The problem this site poses is one of mixed chemistry. The target is an organic solvent tolerance-like N-terminal domain-containing protein from Bacteria, and the surface to be covered is a set of neighbouring β-strands flanked by two loops. Leucine, valine and alanine side chains offer greasy ground, but glycines leave gaps between them, and acids, an arginine, a lysine, asparagines and threonines are close by. A binder has to bury nonpolar surface without stranding the polar groups beside it. The starting binder is an 80-residue miniprotein that sets two helices and the loop joining them against this surface. Every structure and every binding effect described here is computed by a model; none is an experimental finding.

Target sequence: MSITLEERQPRTDMEITSIDFQADEAIITAEGNMGEYGRTYASYHLSYNAERTGGTYTAQGRGFLNADSMASGAAVGVWRREGSMLYMDELVNIHDGSQNLGKIVIDGLKRTMVMDVYVLS

Starting binder sequence: DDPREDIIERFEIIAEIIAENIPRDMSDDEIEEFIEQVVSAFNDAFDDAPDGDDDDVRLIMLYAKGFLFEKIKDFRKKDD

Modelled complex:
């Protein structure tokens, strides 16, 4: 059985603000405007496989909608590197109880993150 | 429109994507540890919604663990 997934919002561009390389993980931070989630800041904690070409990760994000409201989310997912490109797929829990599937492409040379966000609930 | 059926179907979509993209060189122990993280994250959505029966949630989480583990094994076979 399969479910057709609706986009929560149009494809979103975000900017990588830092990458902190550690021995066993990388920490990537990004920011941008995520539509319904407002001005968003997120951190991604990537664990390495043996070849450092992929792994698992967790993430946290906060989005300022306006002066009086904020969105928050947490994610778990997997990542793969192909050259300077990272491909990531995640389960995202939003503070209001909704869930999204996130599909992310990071371009390490351009310092960009492109995110597709699909409704799970 | 049963929220429990929708929950299971949502997990199956996520599980297939995760299984397709998880590193093939992870050990079974690393995979089991990661599965616990995914299922825990998935379970957090229940904490934000009106509670269901605790036994139902436990059974869904057991199903989710088994489903994801089997999908990971299936995709690892494809890469041989």
């Amino acid at each position: 059985m399969s479910i057709t997934l609706e986009e929560r919002q149009p494809r979103t561009d975000m900017e990588i603000t830092s990458i902190d390389f550690q021995a066993d993980e990388a920490i990537i931070t990004a920011e941008g405007n995520m539509g319904e989630y407002g001005r968003t800041y997120a951190s991604y904690h990537l664990s390495y496989n043996a070849e450092r070409t992929g792994g698992t990760y967790t993430a946290q994000g906060r989005g300022f909608l306006n002066a009086d409201s904020m969105a928050s989310g947490a994610a778990v997912g997997v990542w793969r590197r192909e050259g300077s490109m990272l491909y990531m797929d995640e389960l995202v829990n939003i503070h209001d109880g909704s869930q999204n599937l996130g599909k992310i492409v990071i371009d390490g040379l351009k310092r960009t993150m492109v995110m597709d966000v699909y409704v799970l609930s | 429109d049963d929220p429990r059926e929708d929950i299971i179907e949502r997990f199956e979509i996520i599980a297939e994507i995760i299984a397709e993209n998880i590193p093939r060189d992870m050990s079974d122990d690393e995979i089991e540890e990661f599965i616990e993280q995914v299922v825990s994250a998935f379970n957090d959505a229940f904490d934000d919604a009106p509670d269901g029966d605790d036994d139902d949630v436990r059974l869904i989480m057991l199903y989710a663990k088994g489903f994801l583990f089997e999908k990971i094994k299936d995709f690892r076979k494809k890469d041989d």

On the target, the strands contribute G54 to T58, A74 to R80, D89 to N93, Q99 to K103 and V119 to S121, while the loops contribute M1 to L5 and N49 to E51. The starting design is the first baseline, and each trial is judged against the baseline of its moment.

Trial 1 makes the swap E9→D in the binder's first helix, where E9 lies against the target's I3. Binding after E9→D is predicted to be on par with that of the baseline, which stays as it was. D9 keeps only a glancing contact with I3. The charge is unchanged and the side chain is only slightly shorter, which probably explains why so little changes.

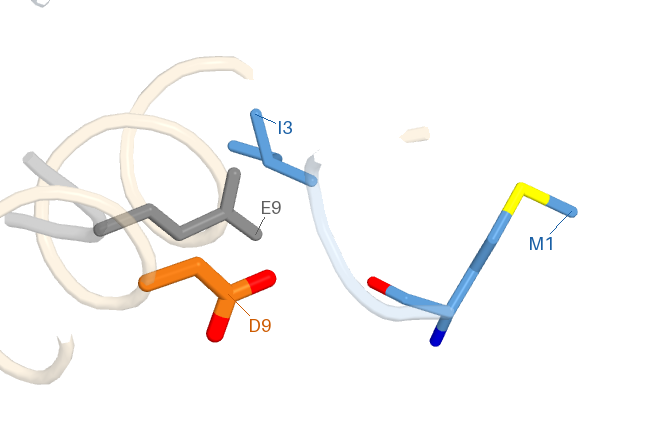
Close-up of E9→D, with the old side chain in gray, the new one in orange and the target's M1 and I3 in blue. In every panel, a dashed line is a polar contact in that particular model; some don't hold up in repeat predictions, and the text doesn't count them.

Trial 2 turns to the second helix with F34→I. The phenylalanine covers the target's T56, V76, G77 and V78. The binder bearing F34→I is modelled as engaging the target far less tightly than the baseline does, so F34 is kept. The model finds no placement for the variant that it trusts. Isoleucine is nonpolar too, so the likely loss is the breadth of the aromatic ring.

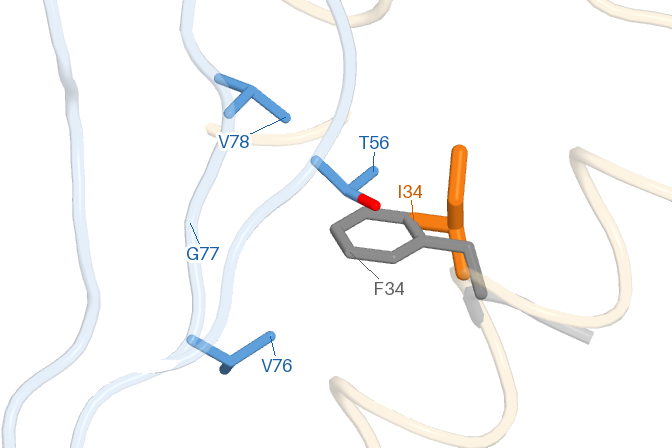
Close-up of F34→I beside the target's T56, V76, G77 and V78.

Trial 3 tests F34→T at the same position, against the same four target residues. What F34→T produces, where the target is concerned, is much weaker predicted binding, and the baseline again stands. The complex is not modelled with any confidence. Threonine is smaller and more polar than phenylalanine, and presumably cannot fill the same nonpolar space.

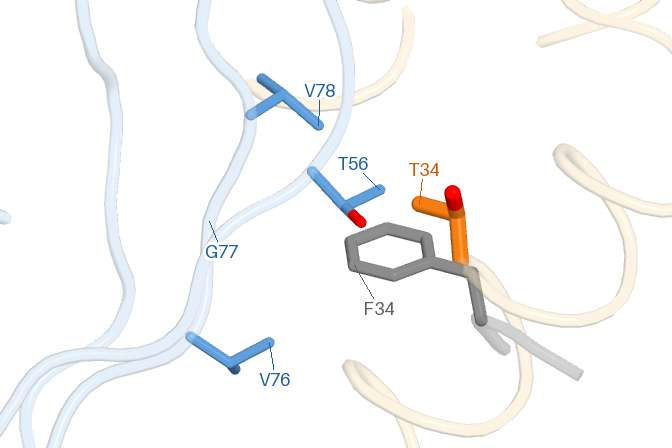
Close-up of F34→T beside the target's T56, V76, G77 and V78.

Trial 4 combines P23→K, in the loop between the helices, with V38→I in helix 2. P23 rests on the target's N49, G54 and G55, and V38 on its V76. With both swaps, predicted binding weakens greatly, and neither is carried forward. No dependable pose remains from which to read new contacts. A long, charged lysine may be a poor stand-in for a compact, nonpolar proline, but this trial cannot separate the two swaps.

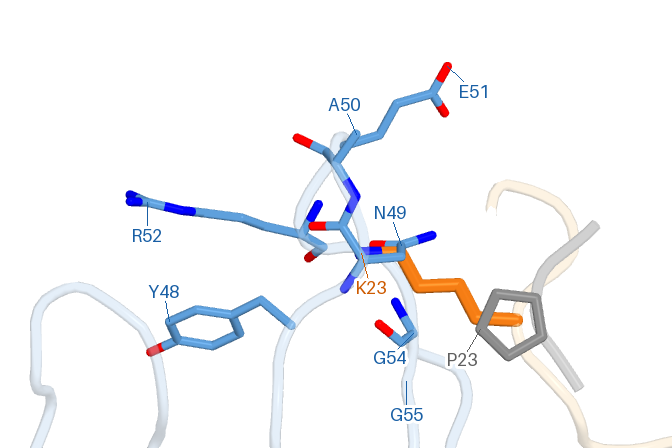
Close-up of P23→K, laid onto the earlier design's pose, with the target's N49, A50, E51, G54 and G55 among the residues drawn.

Trial 5 makes the swap I18→F in helix 1, where I18 just grazes the target's V78. If I18→F is tested, the prediction is that it should come out ahead of the baseline, and F18 joins the new baseline. The phenylalanine reaches G77, V78, D89, E90 and L91, across two strands. The gain probably comes from the larger aromatic side chain covering surface that isoleucine left open.

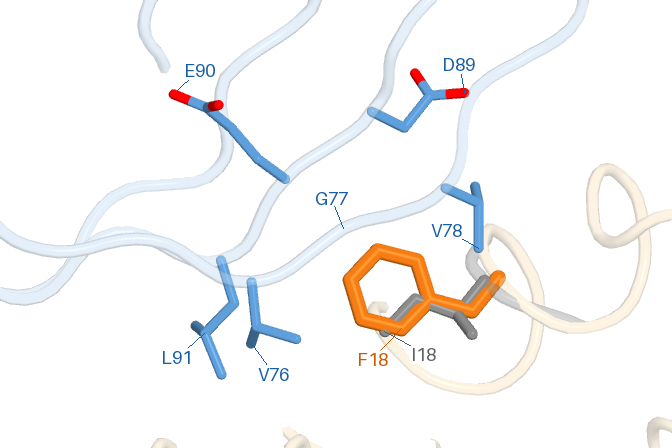
Close-up of I18→F beside the target's V76, G77, V78, D89, E90 and L91.

Trial 6 pairs A41→L with A45→S, both in helix 2. A41 offers the target only a hydrogen bond from its backbone to N93, while A45 sits against Q99. It seems from the predictions that the pair, when placed in the baseline, is favorable to binding, so both swaps are carried forward. L41 keeps the backbone hydrogen bond and now covers A74, A75, V76, L91 and N93; S45 only brushes N93 and Q99. Nearby, the binder's Q37 gains contact with V76 as V38 loses it. The added nonpolar contact of L41 is the likelier source of the gain, though the swaps are not tested apart.

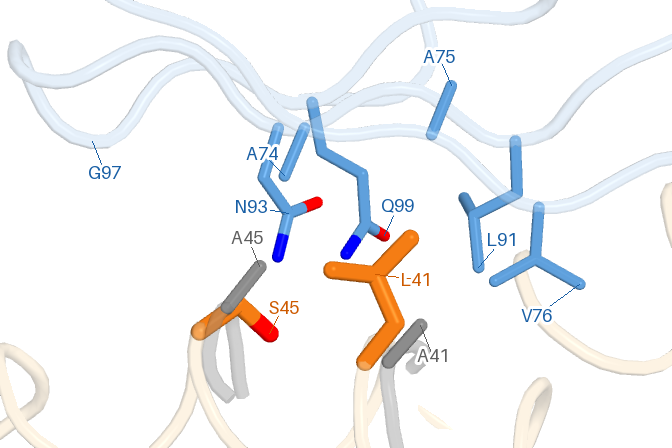
Close-up of A41→L and A45→S beside the target's A74, A75, V76, L91, N93 and Q99.

Trial 7 returns to helix 1 with I13→Q. In the current baseline I13 lies against the target's M1, I3 and L5. Binding after I13→Q is predicted to be better than that of the baseline, and Q13 is carried forward. The glutamine side chain hydrogen-bonds to T4, including its backbone, and still rests on L5. Contacts shift around it too: E16 meets M1 and I7 meets S121, while I17 loses L101 and F18 loses G77. A polar side chain that can satisfy the polar groups of this loop is a plausible reason for the gain.

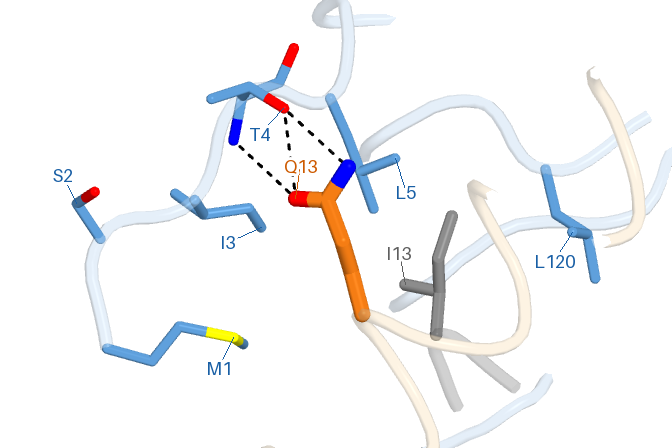
Close-up of I13→Q beside the target's M1, S2, I3, T4, L5 and L120.

Trial 8 makes the swap E20→P near the end of helix 1, where E20 has only a marginal contact with the target's M1. The binder bearing E20→P is predicted to engage the target far less tightly than the baseline does, and E20 stays. The model cannot settle on a pose. With so little contact to lose, the cause is more likely the helix itself, since proline fits poorly inside one.

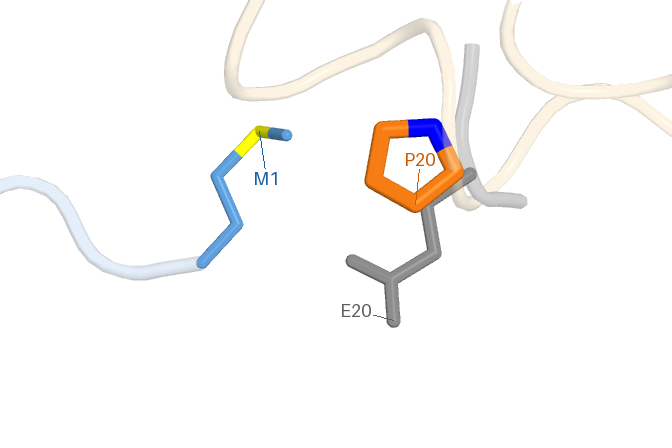
Close-up of E20→P beside the target's M1.

Trial 9 tests N21→S, one residue further along. N21 hydrogen-bonds to the target's R80. What N21→S produces, where the target is concerned, is much weaker predicted binding, and N21 is retained. S21 hydrogen-bonds to D89 instead, so a polar contact survives. Elsewhere I7 loses S121, and R10 loses L5 and L120. Those losses point the right way, but the contacts do not fully explain so large a drop.

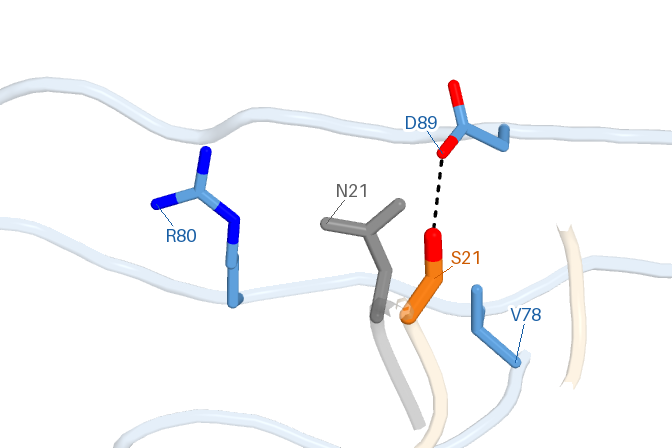
Close-up of N21→S beside the target's V78, R80 and D89.

Trial 10 makes the swap P23→H in the connecting loop, where the proline still lies on the target's N49, G54 and G55. With P23→H, predicted binding weakens greatly, and P23 remains. No trustworthy arrangement of the complex emerges. Histidine is larger and more polar than proline, and probably suits the space over the two glycines less well.

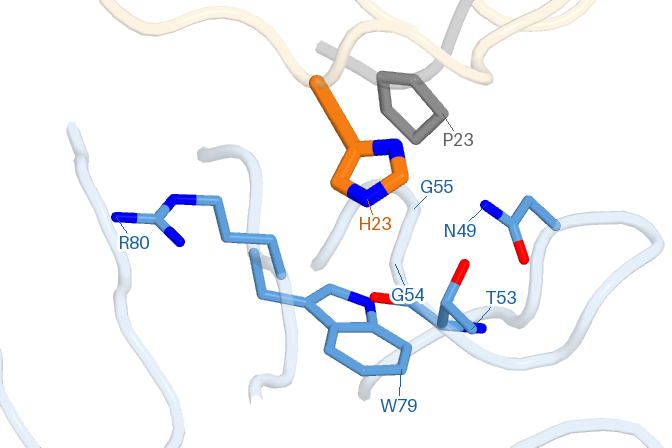
Close-up of P23→H beside the target's N49, T53, G54, G55, W79 and R80.

Trial 11 tests D25→A in the same loop. The side chain of D25 hydrogen-bonds to the target's N49 and to the backbone of A50. If D25→A is tested, it should, by prediction, come out far behind the baseline, so D25 stays. A25 has only faint contact with N49 and A50, and a new hydrogen bond from N21 to D89 does not make up the difference. Alanine cannot replace the side-chain hydrogen bonds, which is the likely reason.

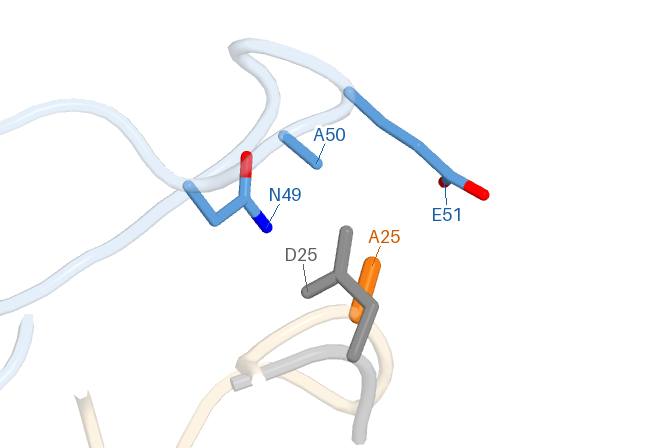
Close-up of D25→A beside the target's N49, A50 and E51.

Trial 12 makes D25→A again, now with P50→K in a later loop. D25 has the hydrogen bonds just described, while P50 has no lasting contact with the target. It seems from the predictions that the pair, when placed in the baseline, is strongly unfavorable to binding, and neither swap is kept. The model commits to no pose. The loss of D25 may be enough to account for this, given Trial 11; what P50→K adds is unknown.

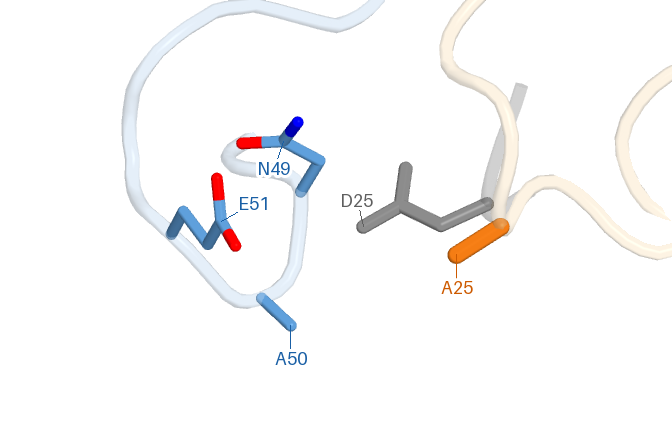
Close-up of D25→A, laid onto the earlier design's pose, beside the target's N49, A50 and E51.

Trial 13 combines I7→T and I17→R, both in helix 1. I7 touches the target's S121, and I17 lies against M1, I3 and D89. Binding after the two swaps is predicted to be worse than that of the baseline, which is unchanged. T7 has only slight contact with L120. R17 gains a salt bridge with D89 and a hydrogen bond to the backbone of M1, but it also comes near K103, which has the same charge. That repulsion may offset some of the gain, though the share of each swap is unresolved.

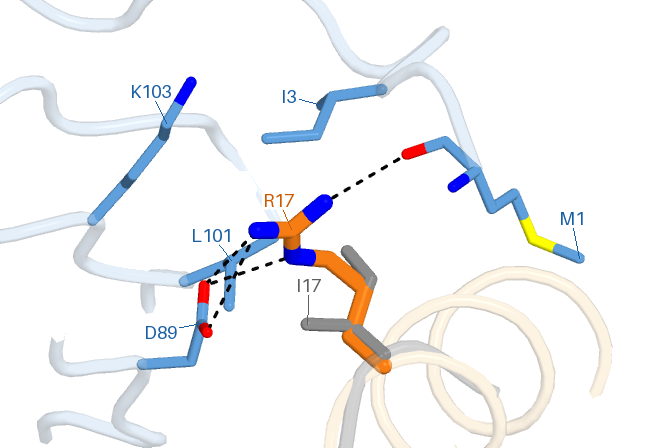
Close-up of I17→R beside the target's M1, I3, D89, L101 and K103.

Trial 14 makes the swap P23→G, removing the side chain that rests on the target's N49, G54 and G55. The binder bearing P23→G is modelled as engaging the target far less tightly than the baseline does, and the proline is kept. The variant's position on the target is left uncertain. Glycine has no side chain to cover these residues and makes the loop more flexible, either of which could contribute.

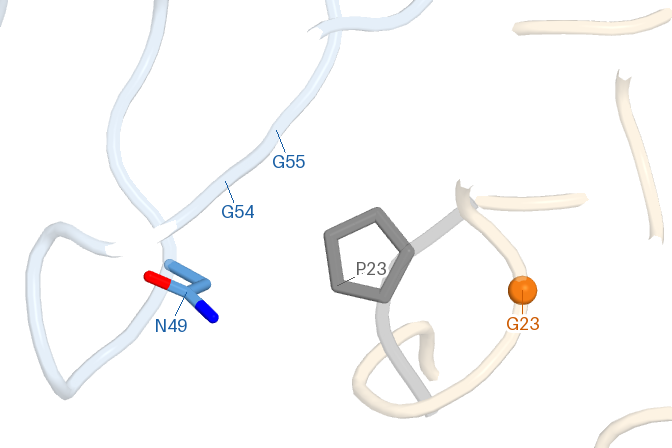
Close-up of P23→G, laid onto the earlier design's pose, beside the target's N49, G54 and G55.

Trial 15 tests I17→V alone, with I17 still against the target's M1, I3 and D89. What I17→V produces, where the target is concerned, is weaker predicted binding, and I17 stays. V17 meets D89 and L101 but no longer M1 or I3. Valine is one carbon shorter, which probably costs it reach towards the N-terminal loop.

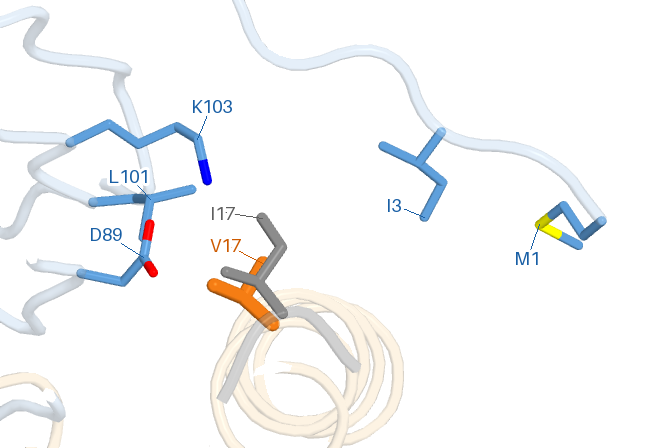
Close-up of I17→V beside the target's M1, I3, D89, L101 and K103.

Trial 16 joins D25→A to A49→R. D25 holds N49 and the backbone of A50 on the target; the binder's own A49 makes no settled contact. With both swaps, predicted binding weakens greatly, and the baseline stands. A25 lies against N49 and E51 without hydrogen bonds, and R49 only skims S121. The missing aspartate is again a sufficient explanation, while the effect of A49→R stays hidden.

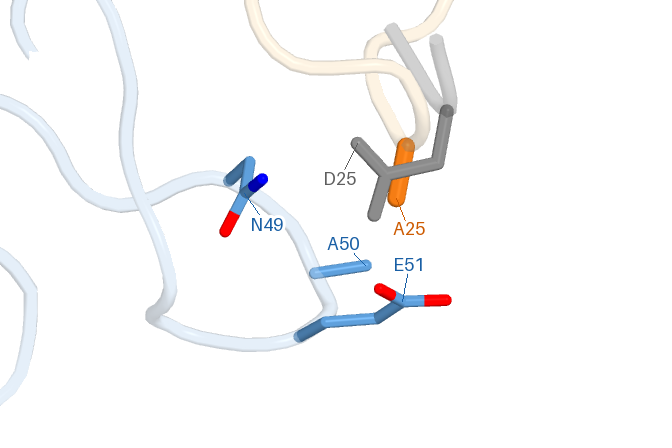
Close-up of D25→A beside the target's N49, A50 and E51.

Trial 17 makes the swap I14→E in helix 1, where I14 sits against the target's L101 and L120. If I14→E is tested, the prediction places it far behind the baseline, so I14 is kept. The model gives no firm pose. A charged side chain facing two leucines is probably costly, because it gives up contact with water and gains no evident partner.

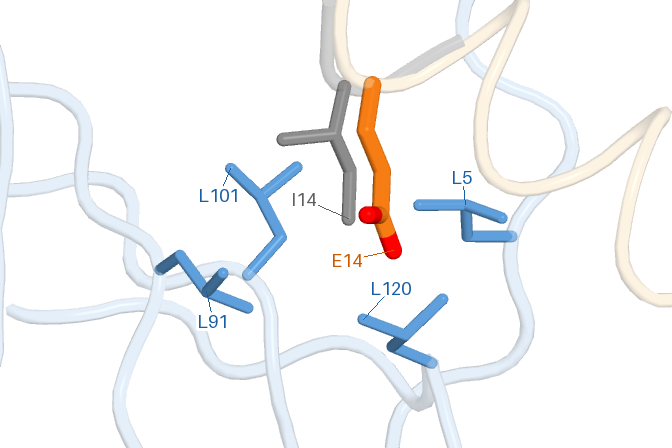
Close-up of I14→E, laid onto the earlier design's pose, beside the target's L5, L91, L101 and L120.

Trial 18 pairs Q13→I with A49→R. Q13 hydrogen-bonds to the target's T4 and rests on L5; A49 has no stable contact. It seems from the predictions that the pair, when placed in the baseline, is unfavorable to binding, and both swaps are dropped. I13 covers I3 and L5 but loses the hydrogen bonds to T4, and R49 finds no steady partner. The loss of those bonds fits Trial 7, although A49→R could also contribute.

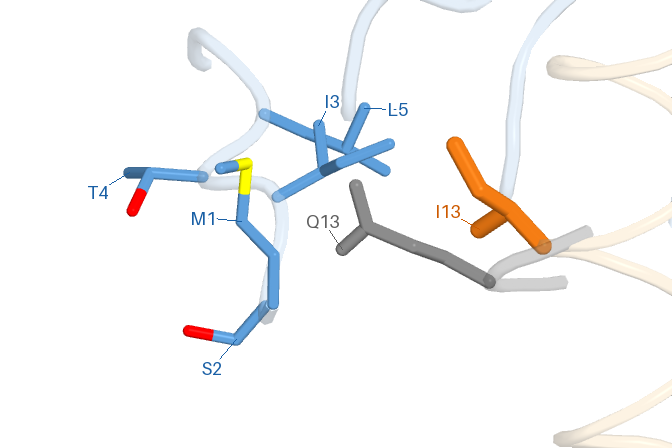
Close-up of Q13→I beside the target's M1, S2, I3, T4 and L5.

Trial 19 combines L41→N and F42→T in helix 2. L41 covers the target's A75, V76, L91 and N93, with backbone hydrogen bonds to N93 and Q99, and F42 lies on L120. Binding after these swaps is predicted to be far worse than that of the baseline, which is retained. No credible pose is returned. Both swaps replace a larger nonpolar side chain with a smaller polar one, a likely handicap here, but their effects cannot be separated.

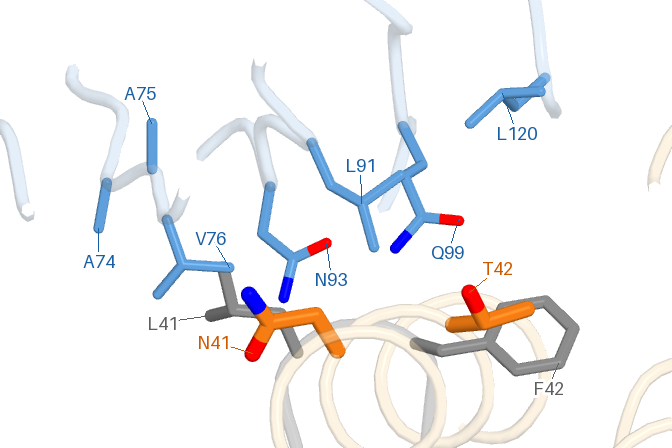
Close-up of L41→N and F42→T beside the target's A75, V76, L91, N93, Q99 and L120.

The best design overall is therefore the baseline set in Trial 7, which carries I18→F, A41→L, A45→S and I13→Q. It is predicted to bind far more tightly than the starting design, and its modelled interface is a confident one.

Final binder sequence: DDPREDIIERFEQIAEIFAENIPRDMSDDEIEEFIEQVVSLFNDSFDDAPDGDDDDVRLIMLYAKGFLFEKIKDFRKKDD

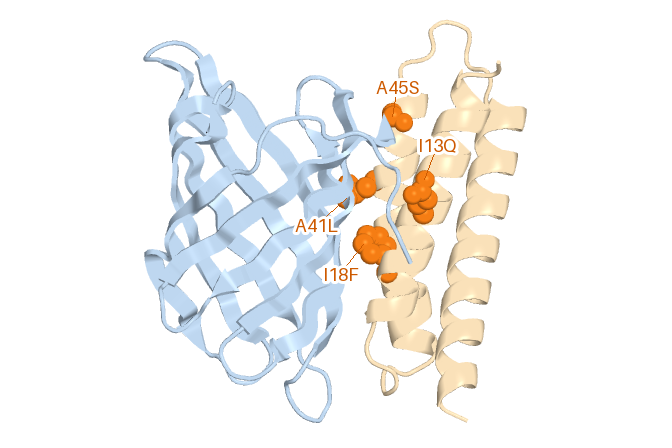
The whole final complex, with the target in pale blue, the binder in pale orange and the side chains that differ from the start (Q13, F18, L41 and S45) as orange spheres.

Taken together, the predictions favor a binder that matches each part of this surface with its own kind of side chain. Over the target's strands, the need is for nonpolar bulk. Position 34 calls for phenylalanine over T56 and V76 to V78, since neither isoleucine nor threonine replaces it. Position 18 also gains from phenylalanine, and position 14 should stay nonpolar against L101 and L120, at least to the extent of avoiding glutamate. Leucine at 41 looks useful over A75, V76 and L91, though it was only ever changed together with a neighbour. Isoleucine at 17 is preferred to valine, and probably to arginine, which was tried only alongside I7→T.

At the target's loops, the need is for exact polar partners. Glutamine at 13 suits T4 better than isoleucine does, and aspartate at 25 should be kept for N49 and the backbone of A50. Between them, proline at 23 belongs over N49, G54 and G55: histidine and glycine both fare far worse, as does lysine in the one pair that included it. Asparagine at 21 is also worth keeping, though the contacts do not fully show why. What to avoid is a proline within helix 1 at position 20, a charge set against the target's leucines, and the trimming of large nonpolar side chains where they cover the strands. A position at the margin, such as 9, tolerates a conservative change and offers little to gain from one.